Mutating a minibinder against a PqqD family chaperone

The target is a PqqD family peptide modification chaperone from Micromonospora.

Target sequence: MTTLNDDTILIRGLDVTARRGEAAVEFTESAKDGILLETLMGRYVLDSDAVVPWLLVDGRRTVGQVLDGVAEQSGRPLEEVRQPTYELFRQLQEFGLLTEATPADIAVLTRP

Starting binder sequence: SPFDEKEAVEKMMEYVKPDADPKLIGILISAVLKEAETEEEAIALFREKNAIYQARLDAKKAKAAQ

This is the structural model for those sequences.
């Protein structure tokens, strides 16, 4: 599905490596307060504002649930976090860092 | 890596099924070794990635058998 909405479940790309703190700074200082992502296609730095949204995406939460979590953890109203988070997720989808979870993914991740 | 990668990989391979593509498994192993700070973390990350990979593979095989 090409349209991102609150019911979408996103999952991180399987080939994506995420490094934070000292491990990330060894590669670039700009990752100090964020996350360094590495794939077969290249390296990407998520700034500090992107950390919580990234960490909440787990192939189990819908985008709506991620937004609720971002608002809660930041102490900001949902309407303030919605648009920036959607823009972030669209960019991450474009780079293949996030994809829509398949039915098989969901079945594995929600098994009792 | 701050842990013995060879030992971690040996344990990860115990979860790999015979129908897995070795090249894709290598990509998953490489990703978790780069991300994890401990052997336990690396194995846990690999188990989840491998389970997702295997589920996708099983689904593809089921569809192809139609």
């Amino acid at each position: 599905m090409t349209t991102l909405n609150d019911d979408t479940i996103l999952i991180r790309g399987l080939d994506v490596t995420a490094r934070r703190g000292e491990a990330a700074v060894e590669f670039t200082e700009s990752a100090k307060d964020g996350i360094l992502l590495e794939t077969l296609m290249g390296r990407y730095v998520l700034d500090s504002d992107a950390v919580v949204p990234w960490l909440l995406v787990d192939g189990r939460r819908t985008v709506g649930q991620v937004l609720d979590g971002v608002a809660e953890q930041s102490g900001r109203p949902l309407e303030e976090v919605r648009q920036p988070t959607y823009e972030l997720f669209r960019q991450l989808q474009e780079f293949g860092l996030l994809t829509e979870a398949t039915p098989a993914d969901i079945a594995v991740l929600t098994r009792p | 890596s701050p842990f013995d990668e060879k030992e971690a990989v040996e344990k990860m391979m115990e979860y790999v099924k015979p129908d897995a593509d070795p090249k894709l498994i290598g990509i998953l192993i490489s990703a978790v070794l780069k991300e994890a700070e401990t052997e336990e973390e690396a194995i846990a990350l690999f188990r989840e990635k491998n389970a997702i990979y295997q589920a996708r593979l099983d689904a593809k095989k089921a569809k192809a058998a139609q």

Every structure and binding effect described here comes from computation, not measurement.

The first mutant combines A31->L and A59->R, and is predicted to destabilize the complex severely. In the starting binder, A31 on helix 2 makes a backbone hydrogen bond to target T17, while A59 on helix 3 only grazes target A104. The mutant cannot be placed reliably on the target. Leucine might crowd the close approach to T17, but either mutation could be responsible.

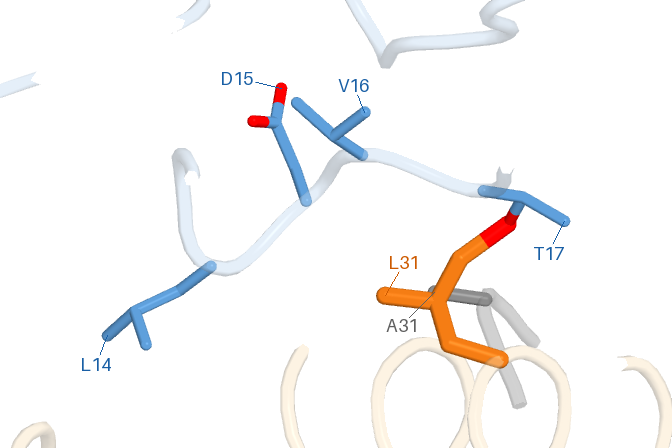
A31->L beside target L14, D15, V16 and T17, with the old side chain in gray, the new one in orange and target residues in blue. These views use one predicted model apiece and draw its polar contacts as dashes; a bond that most other predictions lack is treated as absent in the text.

With K34->D and A59->R, predicted binding is far weaker. Binder K34, on helix 2, lies against target T17 and R19, makes a backbone hydrogen bond to R19 and forms a salt bridge with target E38. No dependable binding mode emerges for the mutant. Aspartate could repel E38, although the arginine at 59 is an equally open suspect.

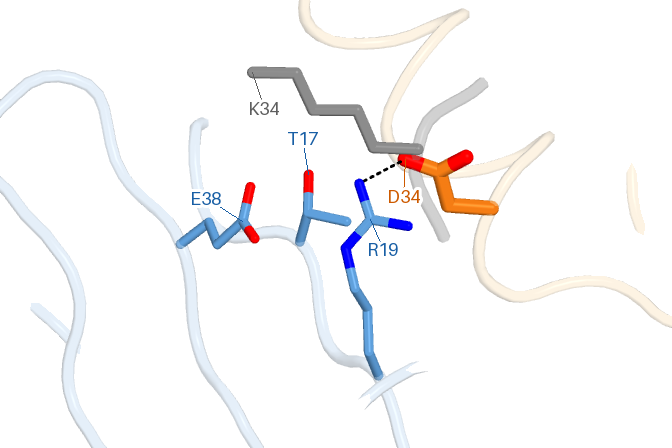
K34->D near target T17, R19 and E38.

Pairing E35->D with R56->D is predicted to destabilize the complex greatly. Binder E35 rests on target A18 and hydrogen-bonds to its backbone, and R56 on helix 3 forms a salt bridge with target D105. The mutant's placement is uncertain, but both changes are plausible liabilities: one shortens the reach toward A18, and the other sets acid against acid.

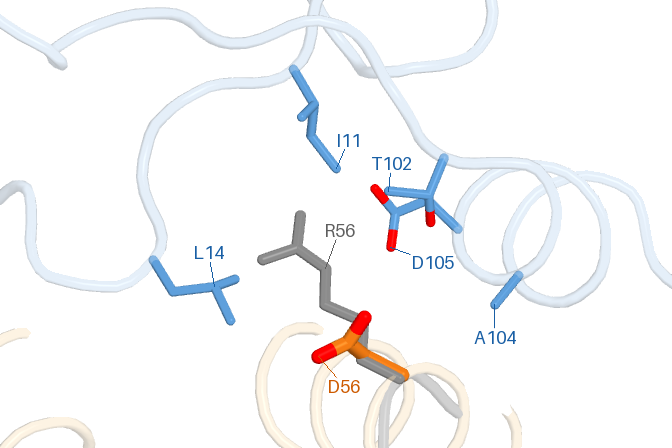
R56->D overlaid on the earlier design's pose, near target L14, A104 and D105.

K34->Q on its own gives weaker predicted binding. Glutamine still touches target T17 and hydrogen-bonds to R19, but being neutral it cannot keep the salt bridge to E38. Binder A31 also loses its bond to T17, and E35 loses its hold on target A18. The cost may therefore reflect a loosening of this whole stretch of helix 2.

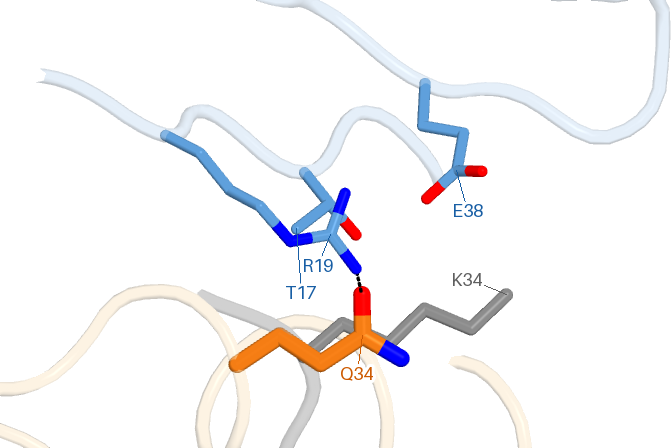
K34->Q with target T17, R19 and E38.

Next come K34->A and I52->H, and predicted binding drops sharply. Alanine removes the lysine's reach and charge. Binder I52, on helix 3, nestles among target I11, L14 and L109, a hydrophobic patch that should suit a polar ring poorly. With two changes and no trustworthy model of the complex, that explanation remains an inference.

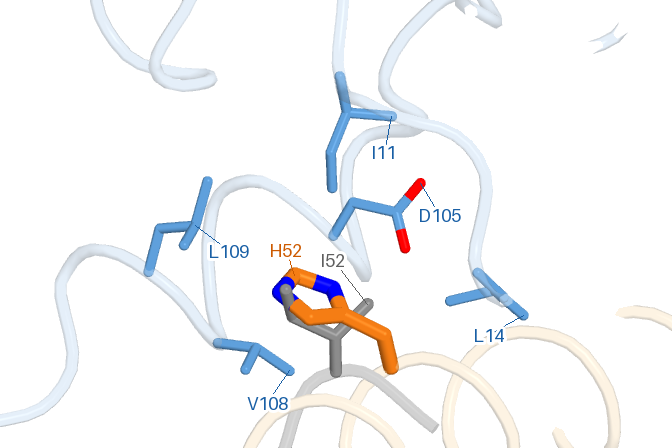
I52->H among target I11, L14, V108 and L109.

A mutant carrying A31->T and K49->V is predicted to bind much more weakly, and its position on the target is unresolved. Threonine adds a small branch beside target T17. Binder K49, on helix 3, lies along target L14 and hydrogen-bonds to its backbone, which a valine side chain cannot do. Losing that bond could matter, but the pair does not separate the two effects.

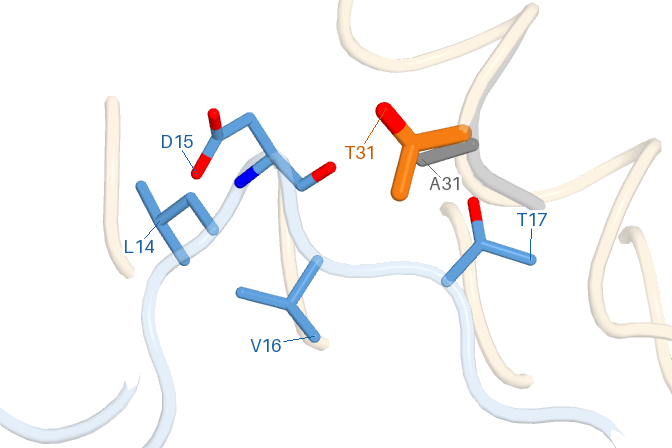
A31->T overlaid on the earlier design's pose, beside target L14 through T17.

Y53->F together with R56->N is predicted to destabilize the complex heavily, leaving no reliable arrangement to inspect. Binder Y53 only skims target L14, and phenylalanine keeps its ring. Asparagine at 56 is too short and uncharged to reproduce the salt bridge with target D105, making it the likelier cause, though the tyrosine hydroxyl might also matter.

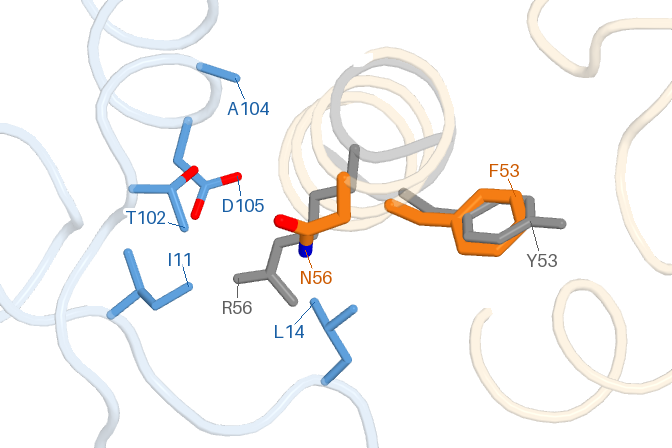
R56->N and Y53->F near target L14, A104 and D105.

For A59->E alone, predicted binding is weaker. The binder's alanine has only a glancing contact with target A104, and glutamate merely brushes both T102 and A104. The new charge finds no partner, but these faint contacts do not really explain the loss.

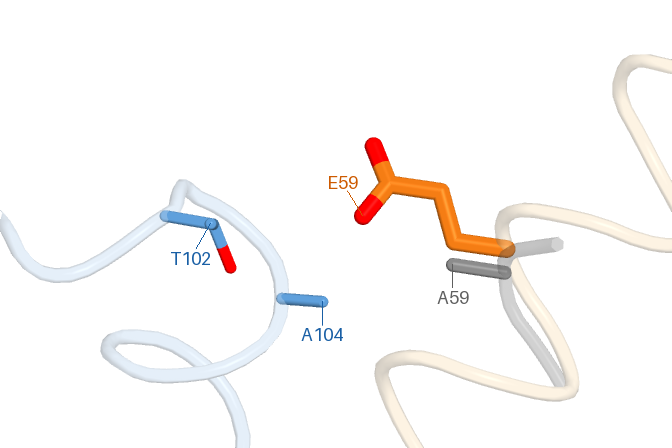
A59->E near target T102 and A104.

The mutation K23->E is predicted to stabilize the complex, and this mutant replaces the starting design as the current lead. Neither residue at this helix 2 position makes a lasting contact with the target, so the gain has no direct explanation. An acid near the start of a helix can favor its folding, which is one possibility. In this lead's model, binder A31 rests on target D15, and K34 retains only its contact with T17.

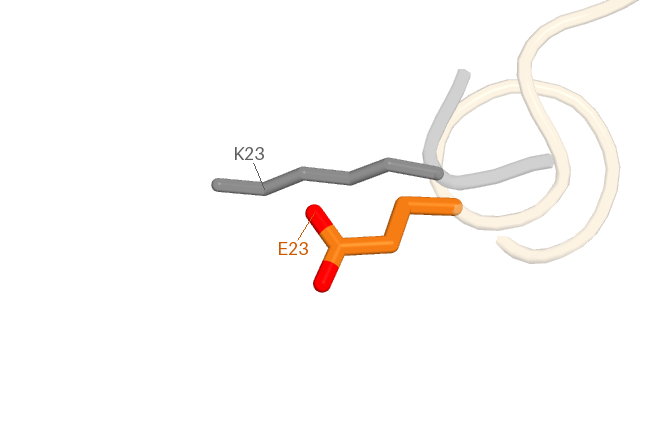
K23->E, with no target residue close enough to be drawn.

Adding K34->D and K49->D to the current lead makes predicted binding far weaker, with no convincing docked structure. The mutations replace the binder lysines that touch target T17 and L14. Aspartate at 49 cannot donate the lysine's hydrogen bond to the L14 backbone, and at 34 it would bring negative charge toward target E38. Either could account for the loss.

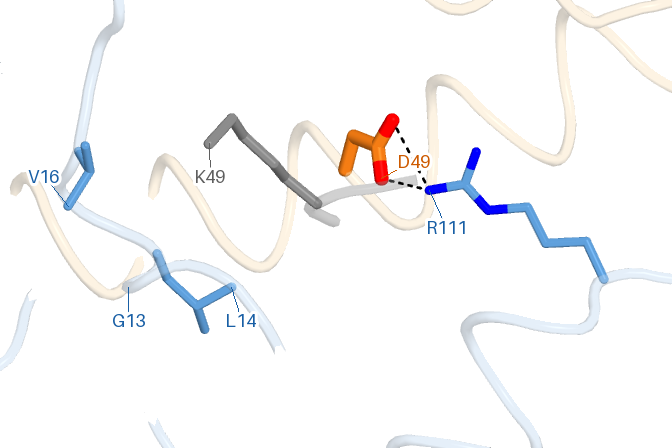
K49->D near target G13, L14, V16 and R111.

A31->G with I52->P is predicted to destabilize the complex drastically. Glycine gives up the methyl group that sits by target D15. Proline replaces the isoleucine lodged against target I11, L14 and L109, and tends to break helices. Damage to helix 3 is a reasonable guess, but the mutant's binding mode is too uncertain to confirm it.

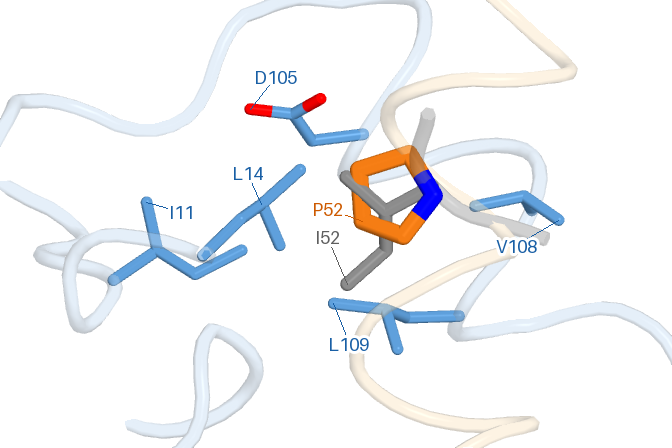
I52->P overlaid on the earlier design's pose, among target I11, L14 and L109.

Predicted binding also falls steeply with K34->E and E35->G, and the model settles on no clear placement. These neighbors contact target T17 and A18 in the current lead. The mutant reverses the charge at 34 and removes the side chain that reaches the A18 backbone, while glycine may also loosen helix 2.

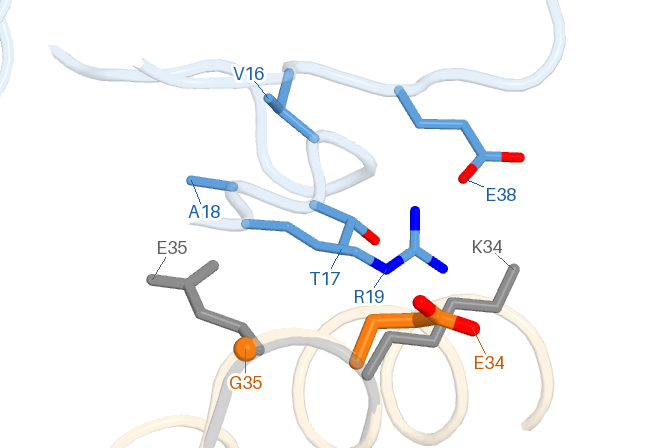
K34->E and E35->G overlaid on the earlier design's pose, near target T17, A18, R19 and E38.

The combination of L24->D and A31->T gives stronger predicted binding and becomes the current lead, keeping E23. Binder position 24 has no persistent target contact before or after. Threonine at 31 maintains the contact with target D15 and adds one with T17, suggesting that a modest branch fills space along this edge. The credit cannot be divided between the two mutations. Still, threonine is evidently tolerated here, which casts more suspicion on K49->V in the earlier pair.

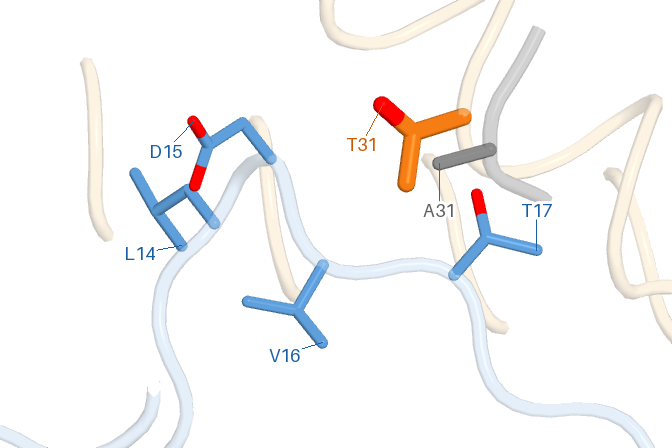
A31->T beside target L14, D15, V16 and T17.

Introducing E10->R and K34->E is predicted to destabilize the complex markedly. Position 10, on binder helix 1, makes no steady contact with the target in either form. Glutamate at 34 trades the contact with target T17 for a salt bridge to R19, but sits close to the like-charged E38. Binder T31 loses its contact with T17 as well.

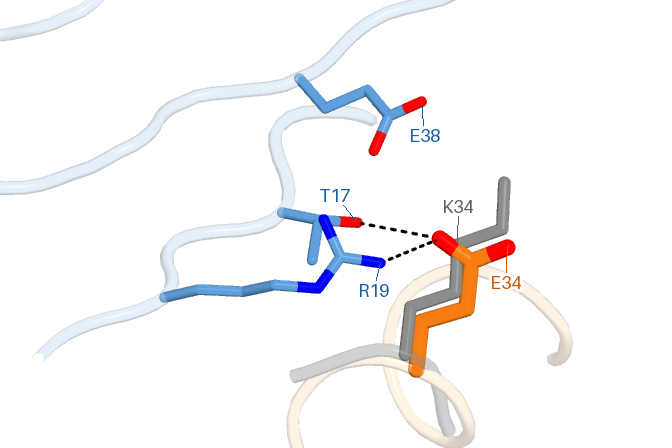
K34->E with target T17, R19 and E38.

When K34->E is made alone, predicted binding is weaker than for the current lead. The glutamate again pairs with target R19 and lies near E38, so repulsion and the lost T17 contact appear to outweigh the new salt bridge. The drop is smaller than in the previous mutant, implying that E10->R added to that loss, perhaps indirectly.

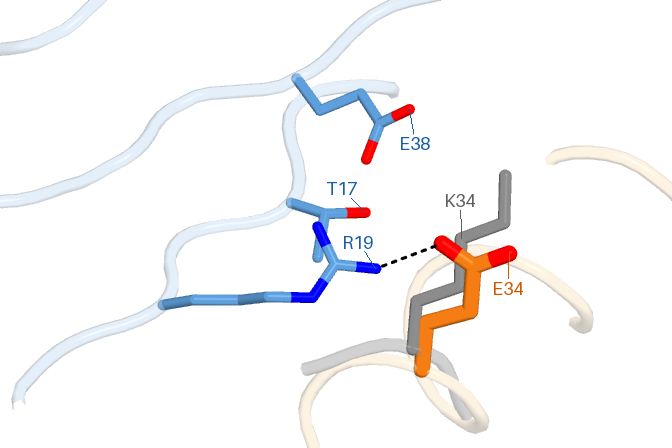
K34->E as a single mutation, near target T17, R19 and E38.

K34->G with E35->Q leaves predicted binding essentially unchanged, and the current lead is retained. Glycine gives up the contact with target T17 but makes a backbone hydrogen bond to R19. Glutamine keeps both the packing on target A18 and the bond to its backbone, and binder T31 gains a contact with V16. In this combination, neither the positive charge at 34 nor the negative charge at 35 is required, though gains may be masking losses.

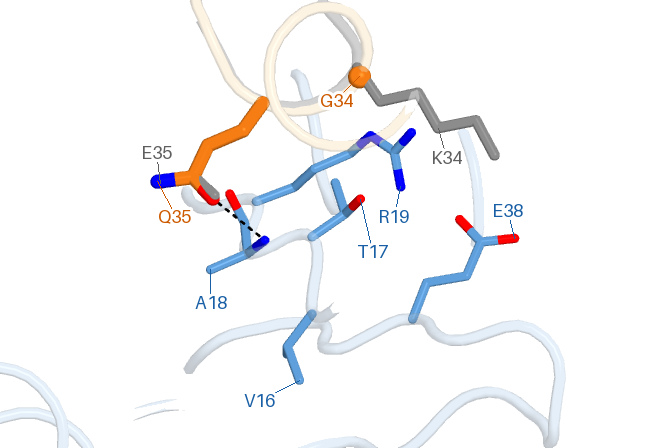
E35->Q and K34->G along target V16, T17, A18, R19 and E38.

The mutant with I29->L and A55->G is predicted to stabilize the complex and takes over as the current lead. Binder position 29, on helix 2, has no regular target contact with either side chain. On helix 3, A55 sits against target A104 and V108, which glycine hardly reaches. The contacts do not explain the gain. Leucine's greater helix propensity or a subtle settling of helix 3 might contribute, but neither mutation is tested alone.

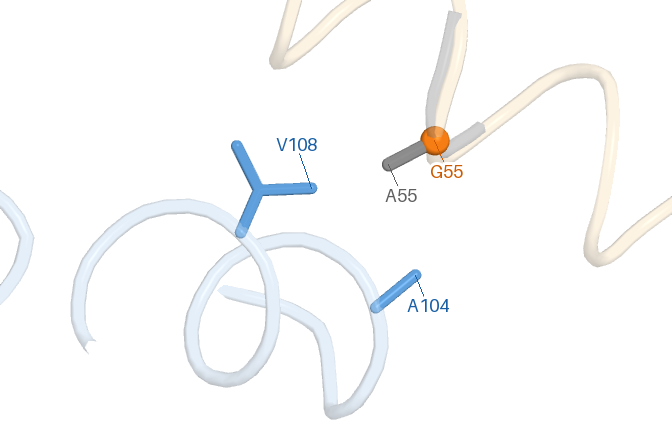
A55->G opposite target A104 and V108.

This last lead is the best design overall. It carries K23->E, L24->D, I29->L, A31->T and A55->G, has a confidently modelled interface, and is predicted to bind far more strongly than the starting design.

Final binder sequence: SPFDEKEAVEKMMEYVKPDADPEDIGILLSTVLKEAETEEEAIALFREKNAIYQGRLDAKKAKAAQ

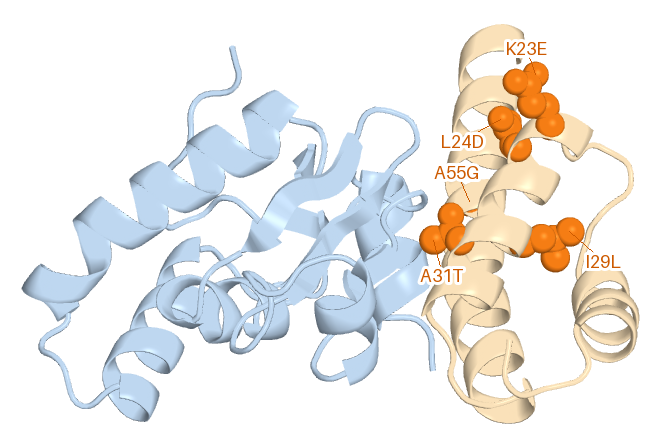
The final complex, with the target in pale blue, the binder in pale orange and side chains that differ from the start as orange spheres.

Against this target, the predictions favor a binder that covers the hydrophobic patch around L14 and follows the neighboring stretch through A18. On binder helix 3, that means a branched hydrophobic residue like I52 against target I11, L14 and L109, with E48 also lying on L109. It also means a long hydrogen-bond donor like K49 for the L14 backbone, and a positive residue like R56 for target D105. These preferences rest on persistent contacts and paired mutations, so their individual weights are uncertain.

On binder helix 2, the favored design places hydrophobic I27 and L28 on target D15 and L14, and a compact threonine at 31 against D15 and V16. Position 35 appears to need a polar side chain long enough to reach the target A18 backbone, either glutamate or, alongside G34, glutamine. Lysine at 34, resting on target T17, outperforms glutamine and glutamate. The predictions argue against acids at 34 near target E38 and glutamate at 59, and more tentatively against arginine at 10 or 59, histidine or proline at 52, and shorter residues at 49 and 56. Positions without direct contacts also deserve attention, since glutamate at 23 improves predicted binding by itself.